Design review of a minibinder against the putative anti-sigma B factor from Roseovarius

Target sequence: MTDQSDPIGFALALRANPLAVRTALADTRGWLASRRLTEAFCSTVEIAVAEALNNVVEHAYYRRREAGFSLVARPFGDILYIEIRDKGHAMPDHRLPDTPPPEPGEDRASLPEGGFGWHLIRSLADTLTYRREGEENCLILGFTISPETRLPRDG

Starting binder sequence: MELVEVEVYIAEVGKTVSVIVPYDPDNPYVTVEVEAGGLTFELTLEIEKDEDRTKVFYNARRLN

Here is the predicted structure of the unmutated complex.
């Protein structure tokens, strides 16, 4: 990282390619590391973002030639917002699935592998909002920042 | 001169703003004014671009 005055926000736009999710995660991880946040907090954000991006690729790139996505991250007050946009297919009824979590001991073989992802995101992110705006899906994740999730500053 | 489109989120107005700015890999810093939600912001951008991705670090400072 070259900016000692640390830009407040981070924005990323990618064209569709087989490595797009991996590239986006690496760039996001790099930005998070510059924010002086604990490793546990960064891991929580990374896992939620990874699952969100995998959902975007699975749903948005299906049958779309101009597939791509953008990611914007910006801390504002005590909340880190991550906004992910794509121009793929809208979610049914313009809403995220509301699948309940499996019960402890429930047969995991009965769950679709992709259906578990939204539950994981909801368990990791403090807020999760989805909107369809024109031809774009907009997904916003919020993560609370506290003194316990910040590392000491350089002095 | 290469032009790039950059989308950034301005939380103060809850909106994503798109701007087209010049990109120079030898001096990848851009300052631009944008209007959103009836307010004016100064965007300071640091842009890193390759063939498949555009990465931007940014600050948005309210001017009014």
């Amino acid at each position: 990282m070259t900016d000692q005055s640390d830009p407040i926000g981070f924005a990323l736009a990618l064209r569709a390619n087989p490595l797009a999710v991996r590239t986006a995660l690496a760039d996001t991880r790099g930005w998070l590391a510059s924010r002086r946040l604990t490793e546990a907090f960064c891991s929580t954000v990374e896992i939620a973002v990874a699952e969100a991006l995998n959902n975007v690729v699975e749903h948005a790139y299906y049958r779309r030639r101009e597939a791509g996505f953008s990611l914007v991250a910006r801390p504002f007050g005590d909340i880190l917002y991550i906004e992910i946009r794509d121009k793929g297919h809208a979610m049914p009824d313009h809403r995220l699935p509301d699948t309940p979590p499996p019960e402890p001991g429930e047969d995991r073989a009965s769950l679709p592998e992709g259906g578990f992802g939204w539950h994981l995101i909801r368990s990791l992110a403090d807020t999760l909002t989805y909107r369809r705006e024109g031809e774009e899906n907009c997904l916003i994740l919020g993560f609370t920042i506290s003194p316990e999730t910040r590392l000491p500053r350089d002095g | 001169m290469e032009l790039v489109e950059v989308e950034v989120y301005i939380a103060e107005v809850g909106k994503t703003v798109s701007v087209i700015v010049p990109y120079d890999p030898d001096n990848p810093y851009v300052t631009v004014e944008v209007e959103a939600g009836g307010l004016t912001f100064e965007l300071t951008l640091e842009i890193e671009k390759d063939e498949d991705r555009t990465k931007v670090f940014y600050n948005a400072r309210r001017l009014n």

All structures and binding changes here come from a computational model assessing predicted interfaces, and none is measured.

The first step mutates binder Phe57 to Lys and Tyr58 to Trp. Phe57 packs against target Phe10 and Trp31, while Tyr58 pairs its backbone with target Gly9 and rests on Gly9, Phe10, Ala11, Val72 and Arg74. Predicted affinity falls below that of the starting design. The model cannot place the variant reliably, but lysine seems a poor substitute for a ring among aromatic neighbours.

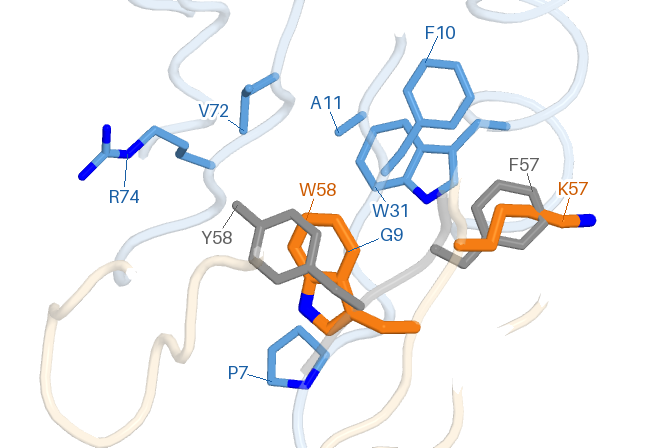
Binder Phe57 to Lys and Tyr58 to Trp near target Phe10, Trp31 and Val72, with old side chains gray, new ones orange and target residues blue. Dashes in these pictures mark polar contacts in a single prediction; the description keeps to bonds found in a majority of the models.

The next step changes binder Glu12 to Lys, Glu46 to Ala, Thr54 to Val and Tyr58 to Leu. Glu12 forms a salt bridge with target Arg74, Thr54 pairs its backbone with target Ala13, and Glu46 has no lasting contact. These mutations are expected to lower affinity sharply. No dependable pose emerges; the reversed charge and the lost Tyr58 ring are both suspects.

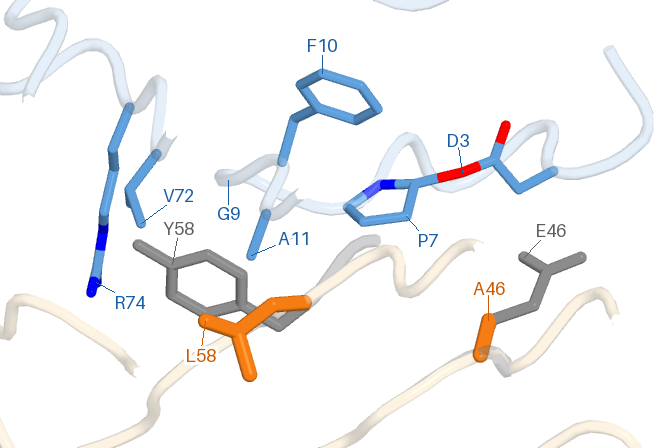
Binder Tyr58 to Leu and Glu46 to Ala, with target Gly9, Phe10, Val72 and Arg74.

Binder Tyr9 then goes to Phe, Glu12 to Arg, Tyr58 to Trp and Ala60 to Gly. Tyr9 rests on target Val72, and the Ala60 backbone hydrogen-bonds to target Arg74. After these mutations, predicted affinity is about level with the start, which stays the best design so far. Phe9 lies against target Arg74, Pro75 and Phe76, and Trp58 keeps the backbone pairing. The new packing may offset the lost Glu12 salt bridge, which appears dispensable in this combination.

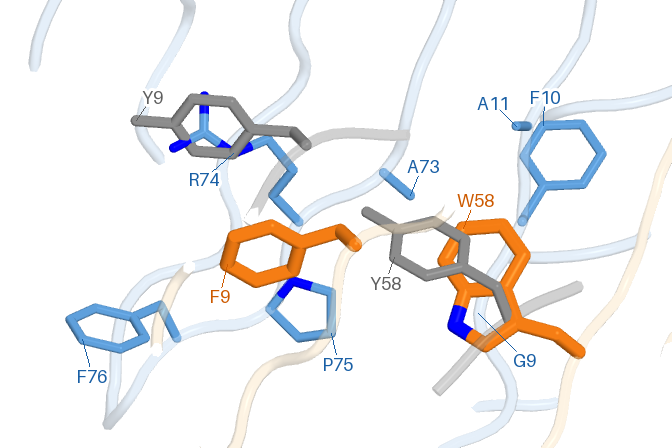
Binder Tyr58 to Trp and Tyr9 to Phe near target Gly9, Phe10, Arg74 and Phe76.

The following step takes binder Tyr9 to Lys and Ala11, which touches target Phe76, to Leu. Modelled affinity declines. Lys9 gains a salt bridge with target Glu83 but sits near the like charge of target Arg131, and Leu11 packs on target Arg74 and Phe76. Binder Thr16 loses its hydrogen bond to Glu83, Ala60 its bond to Arg74, and Tyr58 its contact with target Val72, losses that probably outweigh the gains.

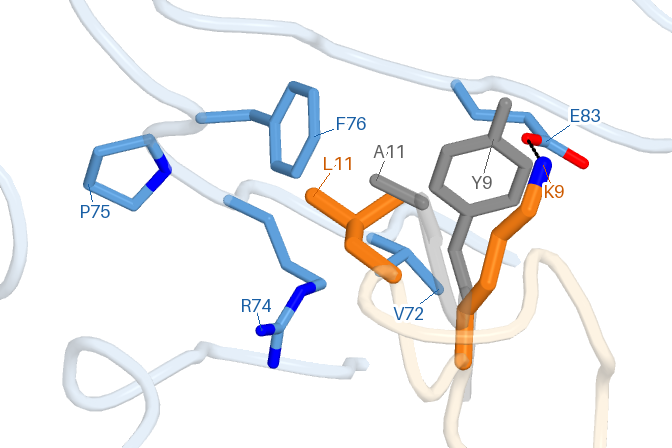
Binder Tyr9 to Lys and Ala11 to Leu near target Arg74, Phe76 and Glu83.

Next come binder Tyr9 to Gln, Glu46 to Asp, Asp52 to Ser and Ala60 to Val. Asp52 meets target Arg15 backbone to backbone. The set is expected to leave affinity roughly intact and is not kept. Ser52 preserves that bond, which needs no particular side chain. Gln9 packs on target Arg74 as binder Tyr58 leaves it, perhaps an even trade.

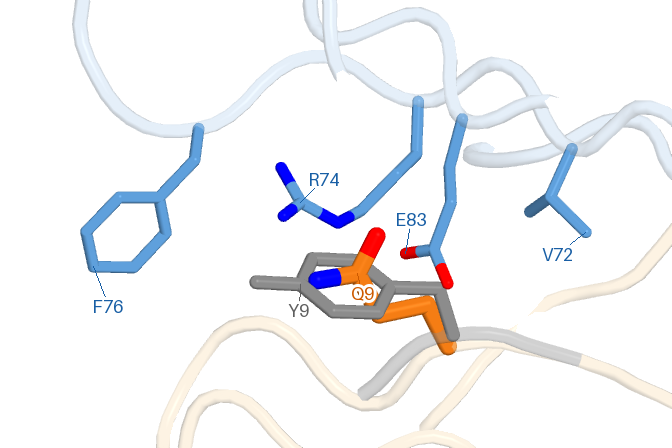
Binder Tyr9 to Gln near target Val72, Arg74 and Glu83.

Another step mutates binder Glu12, the partner of target Arg74, to Tyr, and Arg53 to Pro. Arg53 lies on target Leu12 and forms a salt bridge with target Asp27. After the pair, the model shows a large loss in affinity and no trustworthy pose. Both salt bridges become impossible, and proline, which lacks a backbone NH, may also distort the contacting strand.

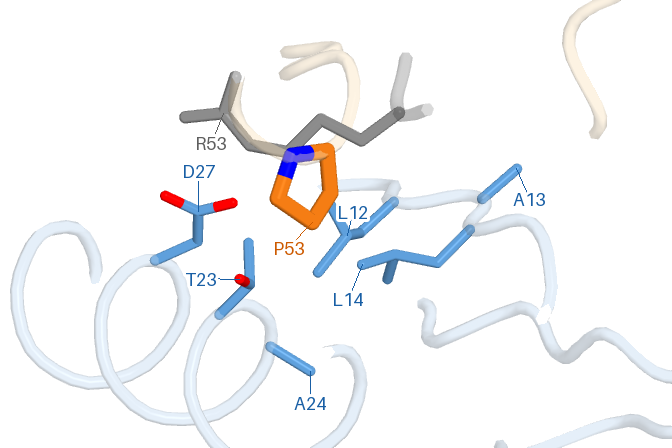
Binder Arg53 to Pro near target Leu12, Thr23 and Asp27.

Binder Tyr58 to Trp is now paired with Asn59 to Ser, where Asn59 only grazes target Ile8. Predicted affinity drops. Trp58 keeps its backbone bond but does not pack on target Arg74; binder Tyr9 shifts there from target Val72, and binder Thr16 loses its bond to target Glu83. The larger ring may unsettle nearby packing, although an earlier combination tolerated it.

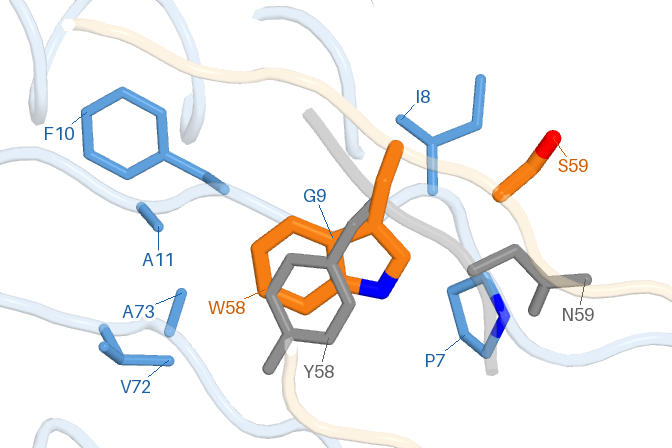
Binder Tyr58 to Trp and Asn59 to Ser near target Ile8, Gly9 and Val72.

The next mutations are binder Val56 to Arg and Asn59 to Tyr. Val56 pairs its backbone with target Ala11. They are expected to weaken binding greatly. The pose is uncertain, though a long, charged side chain in the middle of the paired strand could be hard to accommodate.

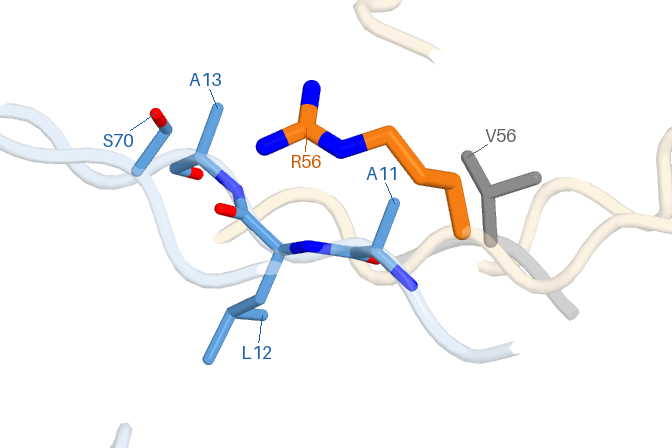
Binder Val56 to Arg near target Ala11, Ala13 and Ser70.

Binder Glu7 then becomes Arg, alongside Tyr9 to Phe, Thr16 to Val and Asn59 to Ser. Glu7 sits near the like charge of target Glu136, and Thr16 hydrogen-bonds to target Glu83 and Arg85. Afterwards, computed affinity is about equal to the start, which is retained. Arg7 forms a salt bridge with Glu136 but approaches the positive Arg85. Val16 cannot make threonine's side-chain hydrogen bonds and Phe9 makes only faint contact, possibly cancelling any benefit.

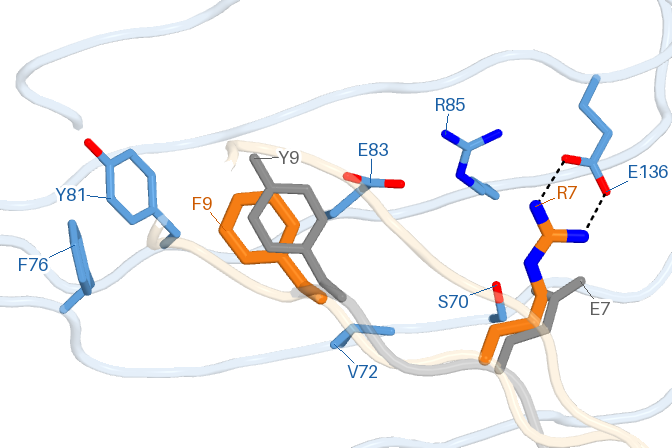
Binder Glu7 to Arg and Tyr9 to Phe near target Val72, Arg85 and Glu136.

The following step changes binder Val8 to Ser, Arg53 to Glu, Lys55 to His and Tyr58 to Phe. Val8 skims target Ala11, while Lys55 packs on target Phe10 and Leu12 and shares target Asp27 with Arg53. Predicted affinity falls steeply. No reliable complex is modelled, but replacing both positive partners of Asp27, one with an acid, is a plausible cause.

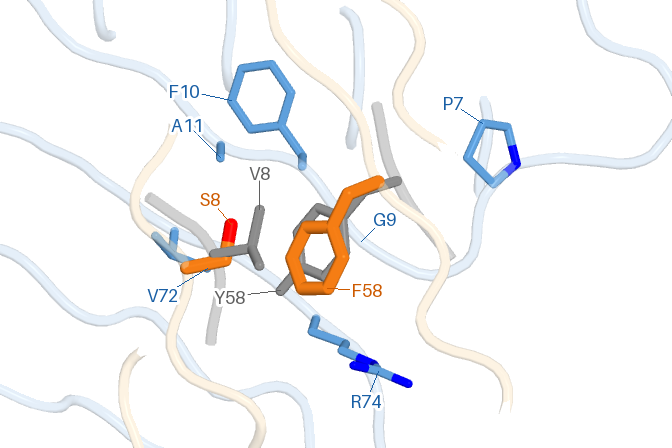
Binder Tyr58 to Phe and Val8 to Ser near target Phe10, Ala11 and Val72.

Next are binder Tyr9 to His, Arg53 to Met, Val56 to Pro and Phe57 to His, at positions touching target Val72, Asp27, Ala11 and Trp31 respectively. The set is expected to lower affinity severely. The model settles on no pose. Proline probably interrupts the strand pairing, though the lost charge and less hydrophobic ring may contribute.

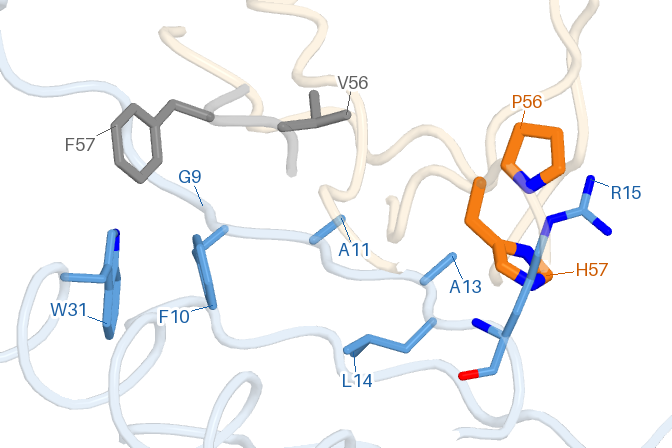
Binder Phe57 to His and Val56 to Pro near target Phe10, Ala11 and Trp31.

Binder Glu7 to Leu is combined with Glu51 to Lys, Tyr58 to Arg and Asn59 to Arg. Glu51 only brushes target Arg15, whereas Tyr58 packs broadly. After these mutations, predicted affinity is far lower, and the placement is unreliable. Arg58 would swap aromatic packing for a positive charge near target Arg74, which may be unfavorable.

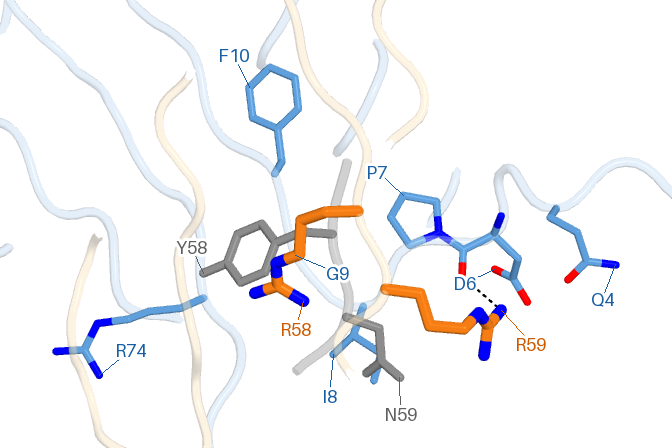
Binder Tyr58 to Arg and Asn59 to Arg near target Ile8, Phe10 and Arg74.

A further step takes binder Glu51 to Arg, Thr54 to Asn, Phe57 to Met and Ala60 to Gln, at positions meeting target Arg15, Ala13, Trp31 and Arg74 respectively. Modelled affinity diminishes, again without a credible pose. Methionine may fit target Phe10 and Trp31 less well than a ring, and asparagine favors strands less than threonine.

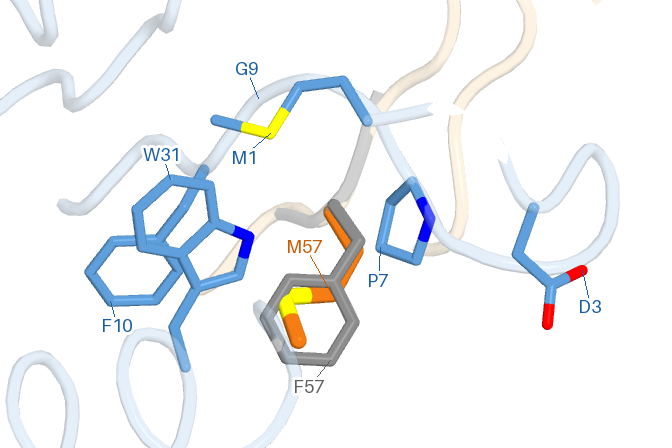
Binder Phe57 to Met near target Pro7, Phe10 and Trp31.

Binder Glu7, close to target Glu136, now goes to Gln, and the non-contacting Glu46 to Lys. The pair is expected to raise affinity, giving a new best design so far. Gln7 lightly touches target Ser70, Arg85 and Glu136, among others, and binder Arg53 gains packing on target Thr23. Relief of charge repulsion is a likely reason, although Lys46 cannot be separated from it.

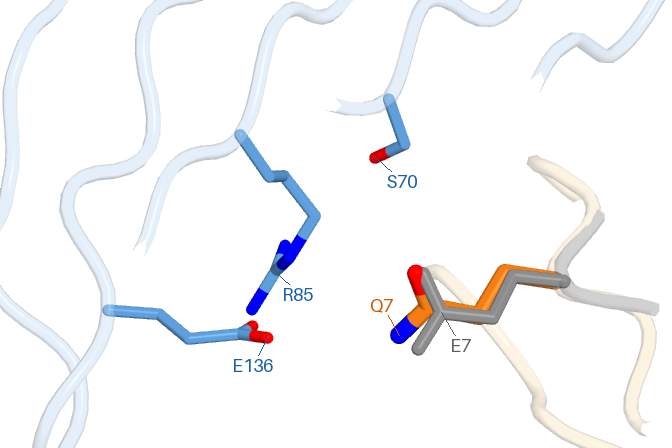
Binder Glu7 to Gln near target Ser70, Arg85 and Glu136.

On that design, binder Gln7 becomes Arg, Tyr9 Leu, Thr44 Ser and Thr54 Ile. Tyr9 here packs on target Val72, Tyr81, Glu83 and Ile140, Thr54 pairs with target Ala13, and Thr44 is off the interface. After these mutations, the model shows a gain in affinity, and all are carried forward. Arg7 forms a salt bridge with target Glu136 and packs along target Arg85 despite their shared charge. Leu9 rests on target Arg74, and Ile54 keeps the backbone bond. The salt bridge may help, but Arg7 brought no net gain in its earlier combination, so the credit stays with the group.

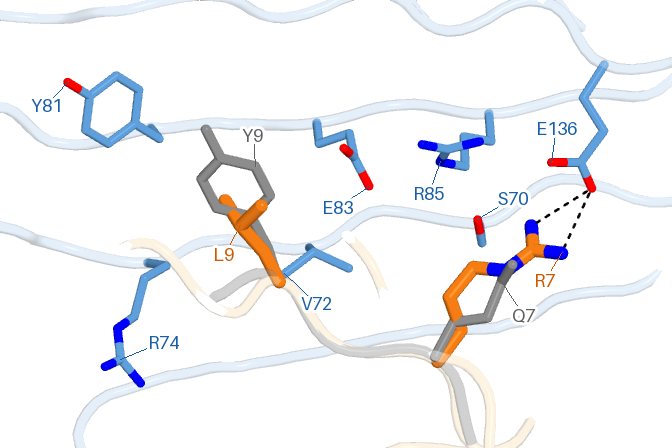
Binder Tyr9 to Leu and Gln7 to Arg near target Arg74, Arg85 and Glu136.

The next step mutates binder Leu9, lying on target Arg74, to Gln, and Val56, paired with target Ala11, to Ile. Predicted affinity ends far below the best design so far. Ile56 keeps the pairing, and Gln9 hydrogen-bonds to target Arg74 and Glu83, but binder Glu12 loses its salt bridge. Gln9 may compete for Arg74, or Ile56 may crowd its site. Since earlier variants tolerated both Gln9 and loss of that bridge, the contacts do not fully explain the drop.

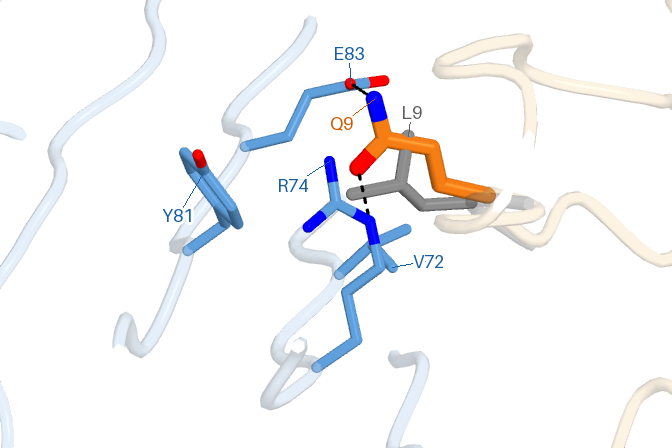
Binder Leu9 to Gln near target Val72, Arg74 and Glu83.

Binder Phe57 and Asn59 then each become Tyr. Phe57 now packs on target Pro7, Phe10 and Trp31, and Asn59 on target Ile8. The mutations are expected to leave affinity about unchanged and are not adopted. Tyr57 stays on Phe10 and Trp31 while Tyr59 takes over Pro7, suggesting that either ring serves at position 57.

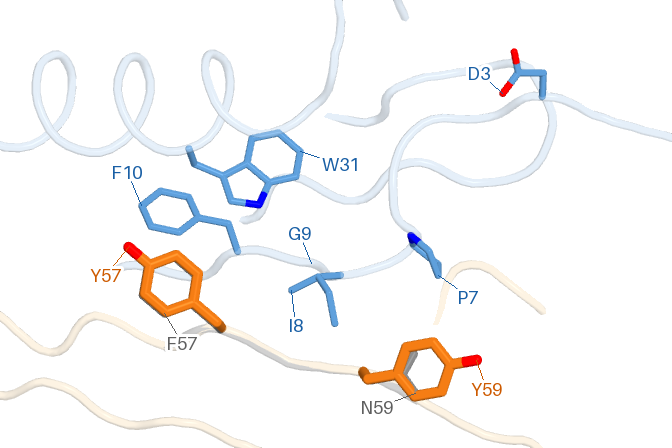
Binder Phe57 to Tyr and Asn59 to Tyr near target Pro7, Phe10 and Trp31.

The following step changes binder Glu12 to Lys and Ala60 to Trp. Glu12 bridges to target Arg74 and rests on target Phe76, while Ala60 just reaches Arg74. After the pair, computed affinity is much lower. Lys12 keeps the Phe76 contact but loses the salt bridge, and Trp60 packs on Arg74. Charge reversal and added bulk may together disturb this site, though Arg12 was tolerated in a set containing the small Gly60.

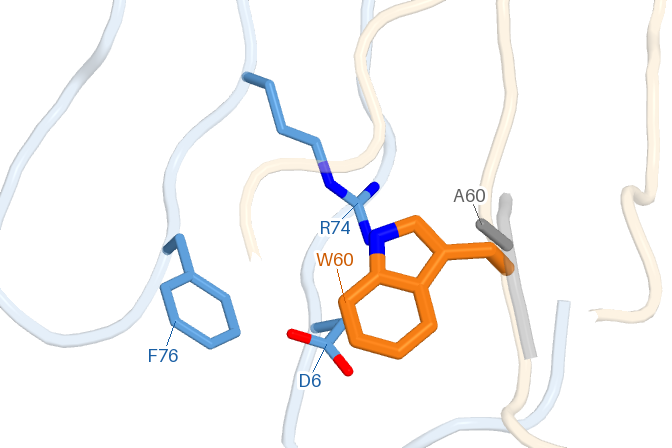
Binder Ala60 to Trp near target Asp6, Arg74 and Phe76.

Binder Val34 to Ala, Leu39 to Asp, Ser44 to Glu and Arg62 to Gln come next, all at positions without steady target contact. Predicted affinity improves over the best design so far, and the mutations are kept. The new residues also stay off the interface, so contacts do not explain the gain; an effect on the binder's fold or overall charge is possible.

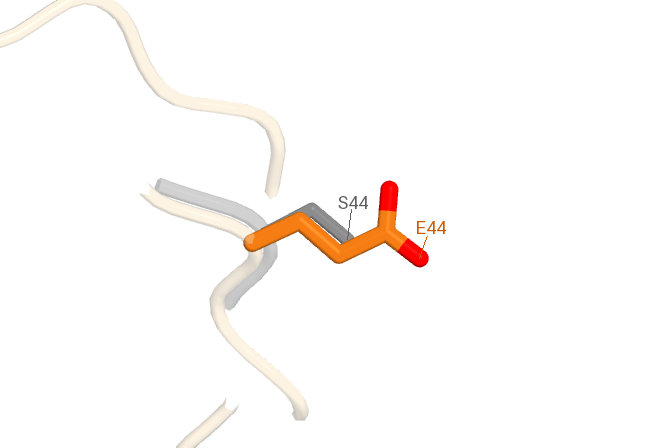
Binder Ser44 to Glu, with no target residue close enough to be drawn.

This variant is the best overall, with a confidently modelled interface and predicted binding far better than the start. It differs by Arg7, Leu9, Ala34, Asp39, Glu44, Lys46, Ile54 and Gln62.

Final binder sequence: MELVEVRVLIAEVGKTVSVIVPYDPDNPYVTVEAEAGGDTFELELKIEKDEDRIKVFYNARQLN

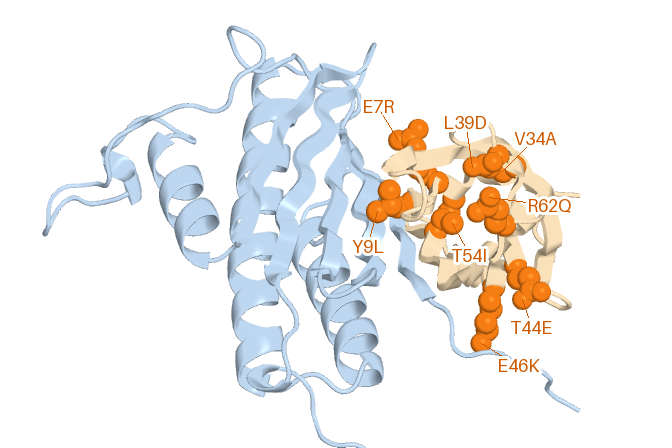
The whole final complex, with the target pale blue, the binder pale orange and side chains that differ from the start as orange spheres.

The predictions favor a binder whose residues 52 to 59 run along the target's Ile8 to Arg15 stretch, held by backbone hydrogen bonds, with strand-forming residues such as Ile54 and Val56. They favor long, positive side chains at binder positions 53 and 55 for target Asp27, Phe or Tyr at 57 for target Phe10 and Trp31, and Tyr at 58 over target Gly9, Phe10 and Val72. On the neighbouring surface, the preferred binder has Arg rather than an acid at 7 facing target Glu136, Leu9 and Glu12 against target Arg74, and Thr16 bonding to target Glu83.

The predictions argue against proline in the paired strand, removing the partners of target Asp27, non-aromatic residues at binder positions 57 and 58, and lysine at 12. A new salt bridge or hydrogen bond is no assurance of a gain when existing ones are lost. Every mutation was made alongside others, so these preferences remain inferences about individual positions.